A protein surface that mixes hydrophobic, polar and charged groups poses a chemical problem: a binder must cover the greasy parts while repaying the polar ones for the water they lose. Our example is such a surface, made of helices and loops, on Enhancer of rudimentary homolog from Galdieria. The binder is an antibody Fv.

Target: MGFSPVLVLVQWNRNKSSKTFYEYPSLEEALQGLCSWYENQLRQVQPHLVRIRYEANDLLHFLQQLTQLECLLYDSREGKYIPYGKEWIKQRMLGFLTRKANMK

Starting design: VH: EVQLQQSGVELVRAGSSVKMSCKASGYTFTEYAMNWVKQRPGQGLEWIGYNYLLEGSTTYNEKFKGKTTLTVDKSSNTAYMQLRSLTSEDSAVYFCARDLRKYTMLRFGYWGQGTTLTVSS VL: DIQMTQIPSSLSASLGDRVSISCRASQDVGFARNWYQQKPDGTIKLLIYFIKFLHSGVPSRFSGSGSGTDYSLTISNLEQEDIATYFCQQLSNGQYTFGGGTKLEIK

Folding the sequences together gives this model.
């Protein structure tokens, strides 16, 4: 049984039953997954919009308002996940969004 | 600076129609949603609907479908709200309000001063 | 339709007090929850968006919090200019819903 390279732990609100986790094959895919979470939230609140567009700052605020958000990177040499918090995730997200904008 | 200038006080008879305006300045009119909100005297706020020109769409609160028509004039940067078949329940202050950010419709960042409508029998 | 209950409907407090206003939605509608201030002259301004983020120019004595179906606005160190009516708002399924309002008075 292999370990997923990246886990994202989230608690959506103060209700502890809202805790869950998601598995990703890479940090880049985890960051894209976080974007997709926000995009899905936008679709739910604005289902009539044909096109989903948003400013980076709104996504970062969405992530900041989550009760808990951690990114765990598997270190195979140590046999454990290394945790990274919201501020680390937000910095990586900003870089990710900048690279996506430049590739277009 | 963003400004939303609404038309003045309206006094109209029951059964007629009225069309009020909200002239926008200080931003690119076509990139932001324009909302309309009703406030009866001493009461809370009710969202009426919006125009979103980037997608050419208009969305209404179900309570106001059939009562209102929301239109825009791109050449004059003006949004309009028409109310038809007026009754005393339509007497209220009506606000236009622009979404805070382009491309999304999440919060009303800028508000007009309001237009007071009084419907007489 | 999502129902919004805002409490209290009116509130009387002294200068310097800390007050809280609550909103409850009939179901959890996520992050798009905002607060507005309507001054006695009728002008309306955005205070807080996405539950807890202050809009530009809003004093730091205003704060927001919440989760699930409940969220609140807190005003610390109440000042005379805070006399206003406060409205919560949420967006769900393309529809905006406002709370009934809380009229704040200074005694």
């Amino acid at each position: 049984m292999g370990f997923s390279p990246v886990l994202v732990l989230v608690q959506w609100n103060r209700n502890k039953s809202s805790k869950t986790f998601y598995e990703y094959p890479s940090l880049e895919e985890a960051l894209q997954g976080l974007c997709s979470w926000y995009e899905n939230q936008l679709r739910q609140v604005q289902p009539h919009l044909v096109r989903i567009r948003y400013e980076a700052n709104d996504l970062l605020h969405f992530l900041q308002q989550l009760t808990q958000l951690e990114c765990l990177l598997y270190d195979s040499r140590e046999g454990k996940y290394i945790p990274y918090g919201k501020e680390w995730i937000k910095q990586r997200m900003l870089g990710f969004l900048t690279r996506k904008a430049n590739m277009k | 600076e963003v400004q939303l200038q609404q038309s003045g006080v309206e006094l109209v008879r029951a059964g007629s129609s009225v069309k009020m305006s909200c002239k926008a300045s200080g931003y690119t009119f076509t990139e932001y949603a324009m909302n309309w909100v009703k406030q009866r005297p001493g009461q809370g706020l009710e969202w009426i609907g919006y125009n979103y020109l980037l997608e050419g769409s208009t969305t209404y609160n179900e309570k106001f479908k059939g009562k209102t028509t929301l239109t825009v004039d791109k050449s004059s940067n003006t949004a309009y709200m028409q109310l038809r078949s007026l009754t005393s329940e339509d007497s209220a202050v009506y606000f236009c309000a622009r979404d805070l950010r382009k491309y999304t419709m999440l919060r009303f960042g800028y508000w007009g001063q309001g237009t007071t409508l009084t419907v007489s029998s | 339709d999502i129902q919004m209950t805002q409490i209290p409907s009116s509130l009387s407090a002294s200068l310097g007090d800390r007050v809280s206003i609550s909103c409850r939605a009939s179901q959890d509608v996520g992050f798009a929850r905002n607060w507005y201030q309507q001054k006695p002259d009728g002008t309306i301004k955005l205070l807080i968006y996405f539950i807890k983020f202050l809009h530009s120019g809003v004093p730091s004595r205003f704060s927001g919090s919440g989760s699930g179906t409940d969220y609140s606005l807190t005003i610390s160190n109440l000042e005379q200019e805070d006399i206003a009516t406060y409205f919560c708002q949420q967006l769900s399924n393309g529809q905006y819903t406002f709370g009934g309002g809380t009229k704040l008075e200074i005694k």

All structures and changes in binding here come from computation, not measurement. Numbering is sequential along each chain. Binder residues carry VH or VL; the rest belong to the target. Each step modifies the baseline, the best design so far, and pairs two replacements, so neither can take sole credit or blame.

Versus the starting baseline, VL Phe31 to Thr with VL Phe53 to Gly is predicted to bind far worse. In CDR-L1, VL Phe31 rests against Tyr38, Gln41 and Phe62; in CDR-L2, VL Phe53 covers His61, Gln64 and Gln65. The variant cannot be placed reliably, perhaps because so much contact surface disappears at once.

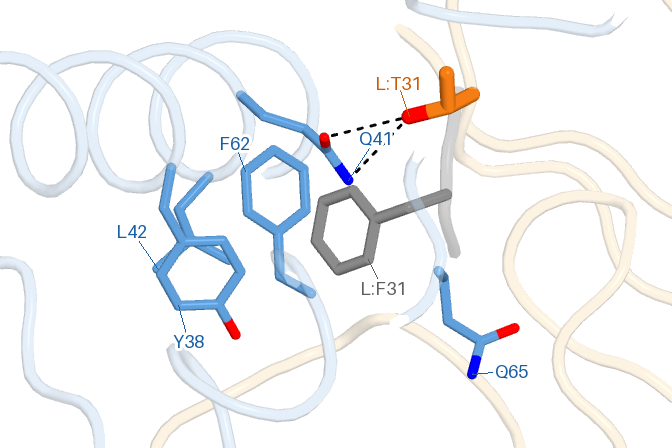
VL Phe31 to Thr near Tyr38, Gln41 and Phe62, with the old side chain gray, the new one orange and target residues blue. Here and below, any dashes link polar atoms that lie close in one sampled model; a bond that most other predictions lack is treated as absent in the text.

Bearing VH Tyr50 to Leu and VH Thr104 to Asn, the binder is expected to bind much less strongly. VH Tyr50 only grazes His48, and leucine makes no lasting contact. In CDR-H3, asparagine gives up threonine's packing on Tyr54 and merely brushes Gln46, Arg53 and Asp58. VH Met105 also loses its backbone hydrogen bond to Gln46, suggesting a disturbed loop.

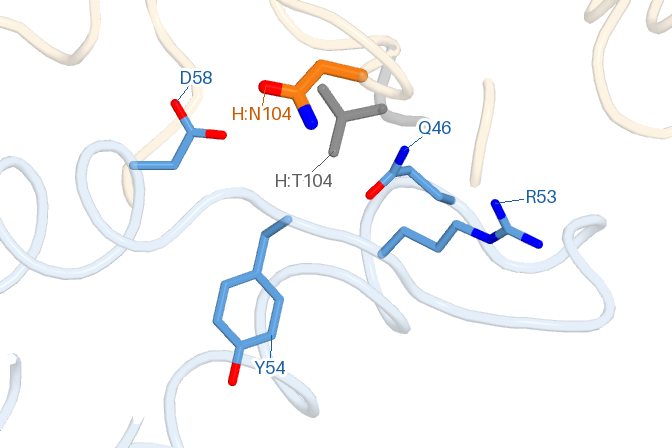
VH Thr104 to Asn beside Gln46, Arg53, Tyr54 and Asp58.

The prediction for VH Tyr50 to Thr with VH Leu106 to Thr is a large loss. No dependable pose emerges. VH Leu106 lies against Leu42, a hydrophobic pairing that the shorter, more polar threonine may not sustain, while VH Tyr50 has little direct contact to lose.

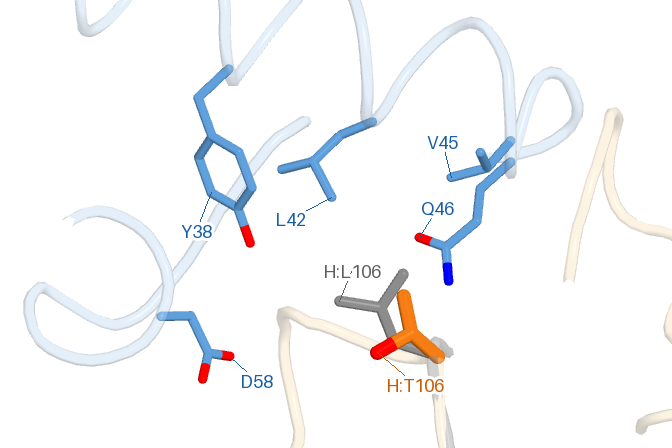
VH Leu106 to Thr, overlaid on the baseline pose near Leu42, Val45 and Gln46.

With VH Arg101 to Pro and VH Leu106 to Thr, the binder likely falls far below the baseline. Its placement is again uncertain. Besides changing the partner of Leu42, this step removes arginine's salt bridge to Glu55, and proline may constrain CDR-H3 awkwardly.

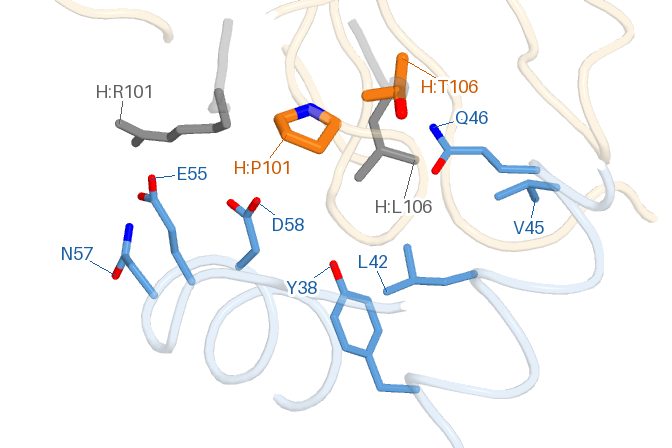
VH Arg101 to Pro and VH Leu106 to Thr, overlaid on the baseline pose near Leu42, Glu55 and Asp58.

Predicted binding after VH Tyr103 to Leu and VL Leu91 to Arg is sharply reduced. The tyrosine lies against Arg53, and the leucine, in CDR-L3, against Val45. With no trustworthy pose, we can only infer that losing the ring, or bringing a charge to a hydrophobic contact, is costly.

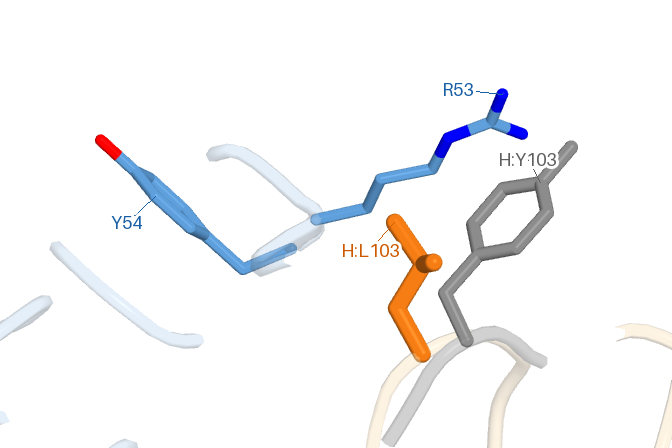
VH Tyr103 to Leu, overlaid on the baseline pose beside Arg53 and Tyr54.

Following VH Glu55 to Leu and VL Asn93 to Ser, the binder is predicted to hold less tightly. The CDR-H2 glutamate packs on Leu49 and Val50 and hydrogen bonds to the backbone of Val50 and Arg51. Leucine, with no polar tip, keeps only the Val50 packing. The serine variant also lacks the backbone hydrogen bond between VL Asn93 and Gln44.

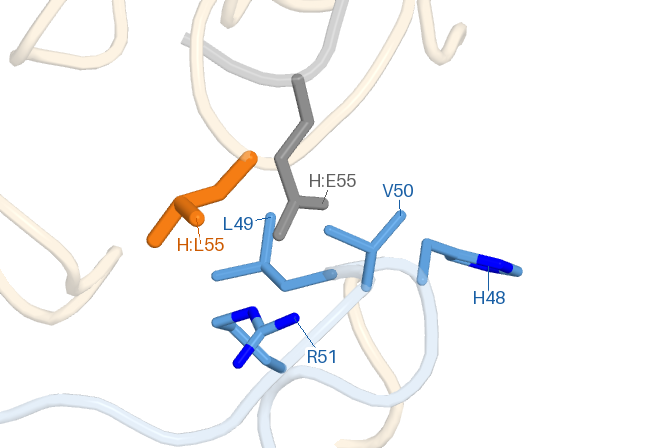
VH Glu55 to Leu beside Leu49, Val50 and Arg51.

Versus the baseline, VH Arg101 to Ser with VH Met105 to Pro is predicted to bind better. Serine surrenders the Glu55 salt bridge, and proline drops the Leu49 contact while keeping the backbone bond to Gln46. VH Tyr103 now reaches Tyr54 and Glu55, and VH Thr104 moves from Tyr54 to Gln46. A better-seated loop may outweigh the lost charge pair. Both replacements enter the baseline.

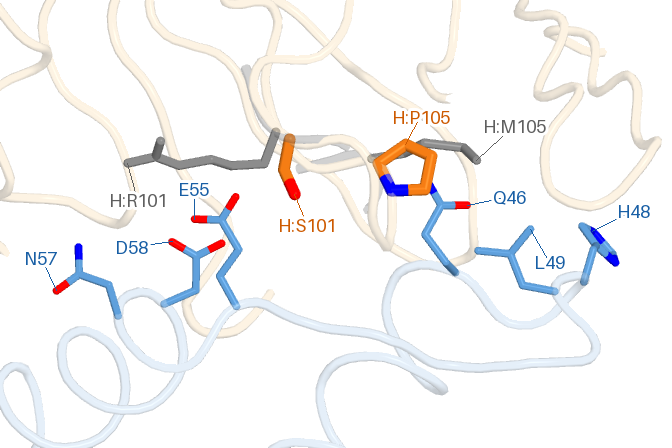
VH Arg101 to Ser and VH Met105 to Pro near Gln46, Leu49, Glu55 and Asp58.

Bearing VL Asn93 to Asp and VL Tyr96 to Pro, the binder is expected to bind far less strongly. In the baseline, VL Asn93 bonds backbone to backbone with Gln44, and VL Tyr96 hydrogen bonds to Gln46. The variant has no reliable placement; proline lacks the hydroxyl and may distort CDR-L3.

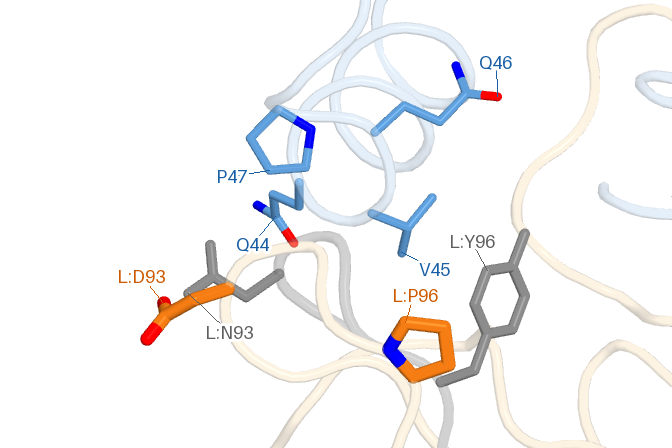
VL Asn93 to Asp and VL Tyr96 to Pro near Gln44, Val45 and Gln46.

The computed result for VL Phe50 to Leu with VL Tyr96 to Ile is a large loss. Neither new side chain stays in touch with the target, forfeiting the packing on Asp58 and the bond to Gln46. VL Tyr49 also lets go of His61. New contacts around Val45 apparently cannot compensate.

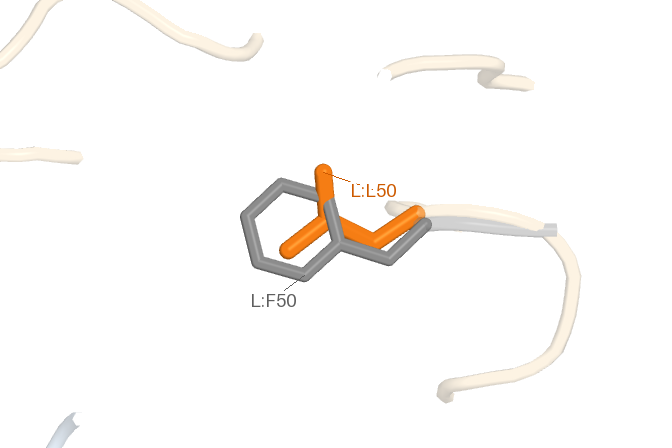
VL Phe50 to Leu, with the old binder overlaid on the new pose and no target residue near enough to draw.

With VH Thr104 to Ile and VL Leu91 to Tyr, the binder likely ranks well below the baseline. VH Thr104 now sits against Leu42 and Gln46 and bonds to the Arg53 backbone through both its main chain and its hydroxyl. Isoleucine has no hydroxyl, and tyrosine may crowd leucine's place beside Val45 and Gln46, though the pose is too uncertain to confirm this.

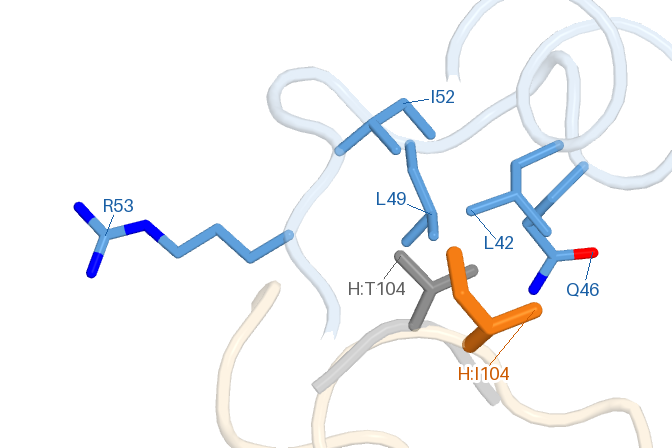
VH Thr104 to Ile among Leu42, Gln46, Leu49 and Arg53.

Predicted binding after VH Glu55 to Asp and VH Leu106 to Phe is greatly reduced. The shorter aspartate holds Val50 but misses Leu49 and Arg51. Phenylalanine spreads from Leu42 onto Val45 and Gln46, yet VH Thr104 loses its bonds to Arg53, possibly displaced by the ring. Touching more residues need not mean a better fit.

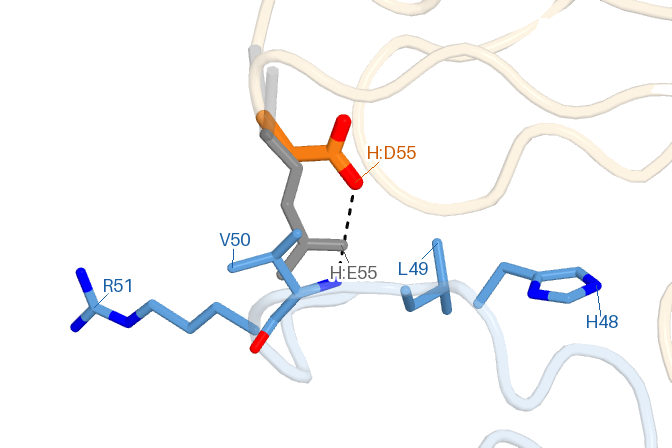
VH Glu55 to Asp beside Leu49, Val50 and Arg51.

Following VH Tyr52 to Gln and VL Tyr49 to Trp, the binder is predicted to hold far less tightly. Glutamine abandons tyrosine's contact with Leu49. Tryptophan, at a framework position, still leans on His61 but loses the hydrogen bond. The pose shifts, and VH Glu55 gains a salt bridge to Arg53 while losing its bond to Val50.

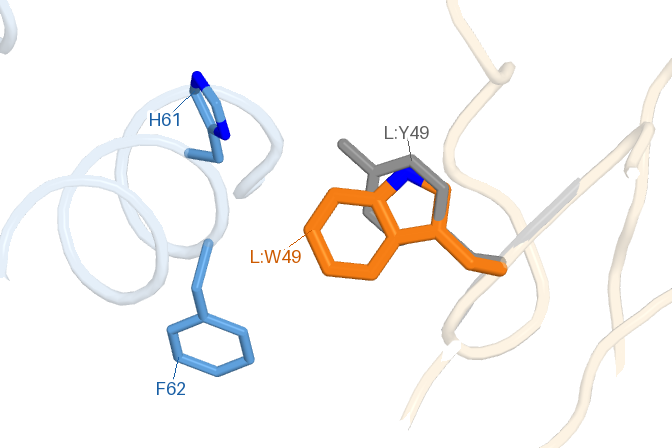
VL Tyr49 to Trp near His61 and Phe62, with the old binder overlaid on the new pose.

Versus the baseline, VH Thr104 to His with VH Arg107 to His is predicted to bind much worse. The first histidine touches Leu42 and Leu49 but lacks threonine's bonds to Arg53. The second, shorter than arginine and mostly uncharged, loses the salt bridge to Asp58. VL Phe50 leaves Asp58 too.

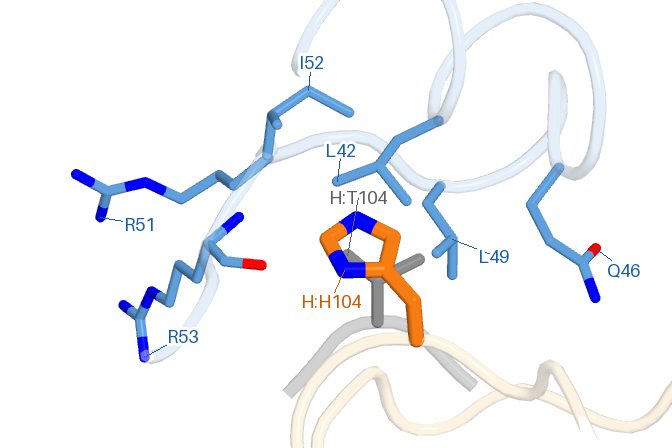
VH Thr104 to His among Leu42, Gln46, Leu49 and Arg53.

Bearing VL Ala32 to Val and VL Phe53 to Asn, the binder is expected to bind more strongly. Valine packs against Val45, which alanine hardly reaches. Asparagine gives up Gln64 but stays on His61 and hydrogen bonds to its backbone, which neither phenylalanine nor glycine could do with a side chain. VL Phe50 also gains contact with His61. Both replacements are kept.

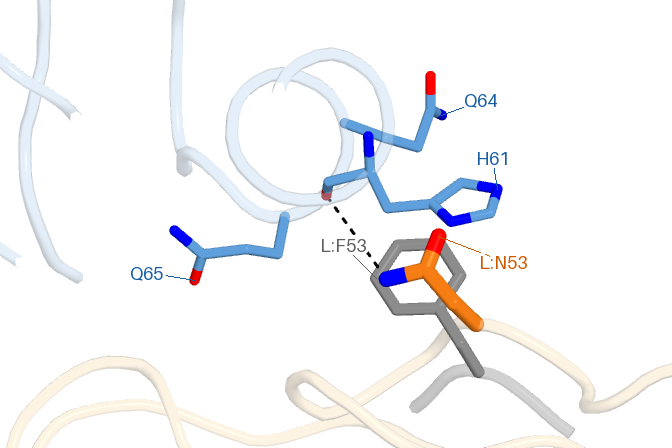
VL Phe53 to Asn beside His61, Gln64 and Gln65.

The prediction for VH Lys102 to Arg with VL Lys52 to Ser is a gain. Where VH Lys102 only skims Glu55, arginine adds packing, a salt bridge and a backbone hydrogen bond. Serine sacrifices packing on Gln65 but removes a positive charge near Lys86, plausibly easing repulsion. VH Ser101 gains a hydrogen bond to Asp58, although VL Asn93 loses its bond to Gln44. Both replacements carry forward.

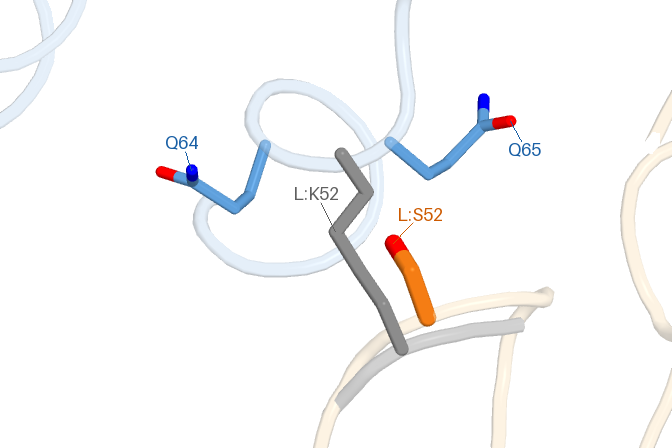
VL Lys52 to Ser beside Gln64 and Gln65.

This design is the best overall, with a confidently modelled interface and far better predicted binding than the start. It carries VH Ser101, VH Arg102, VH Pro105, VL Val32, VL Ser52 and VL Asn53.

Final design: VH: EVQLQQSGVELVRAGSSVKMSCKASGYTFTEYAMNWVKQRPGQGLEWIGYNYLLEGSTTYNEKFKGKTTLTVDKSSNTAYMQLRSLTSEDSAVYFCARDLSRYTPLRFGYWGQGTTLTVSS VL: DIQMTQIPSSLSASLGDRVSISCRASQDVGFVRNWYQQKPDGTIKLLIYFISNLHSGVPSRFSGSGSGTDYSLTISNLEQEDIATYFCQQLSNGQYTFGGGTKLEIK

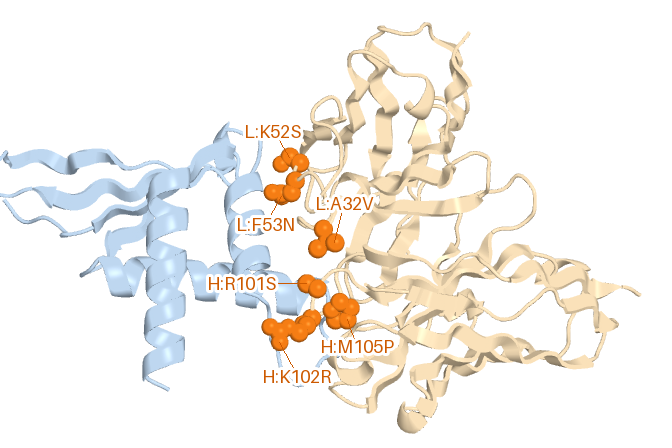
The final complex, with the target pale blue, the binder pale orange and side chains that differ from the start as orange spheres.

What does this target want? Allowing for the paired replacements, the predictions favor modest hydrophobic side chains against Leu42 and Val45, namely VH Leu106, VL Leu91 and VL Val32. Around them, they favor aromatic rings: VL Phe31 at Tyr38 and Phe62, VL Tyr49 and VL Phe50 at His61, VH Tyr52 at Leu49, VH Tyr50 at Gln46 and VH Tyr103 along Arg53 and Tyr54.

Exposed target backbone appears to need polar groups of the proper reach: VH Glu55 for Val50 and Arg51, VH Thr104 for Arg53, and VL Asn53 for His61. Acidic Glu55 and Asp58 suit VH Arg102 and VH Arg107, within a CDR-H3 that also carries VH Ser101 and VH Pro105. The predictions argue against enlarging VH Thr104, resizing VH Leu106, charging or enlarging VL Leu91, removing the VL Tyr96 side chain, and placing positive charge near Lys86.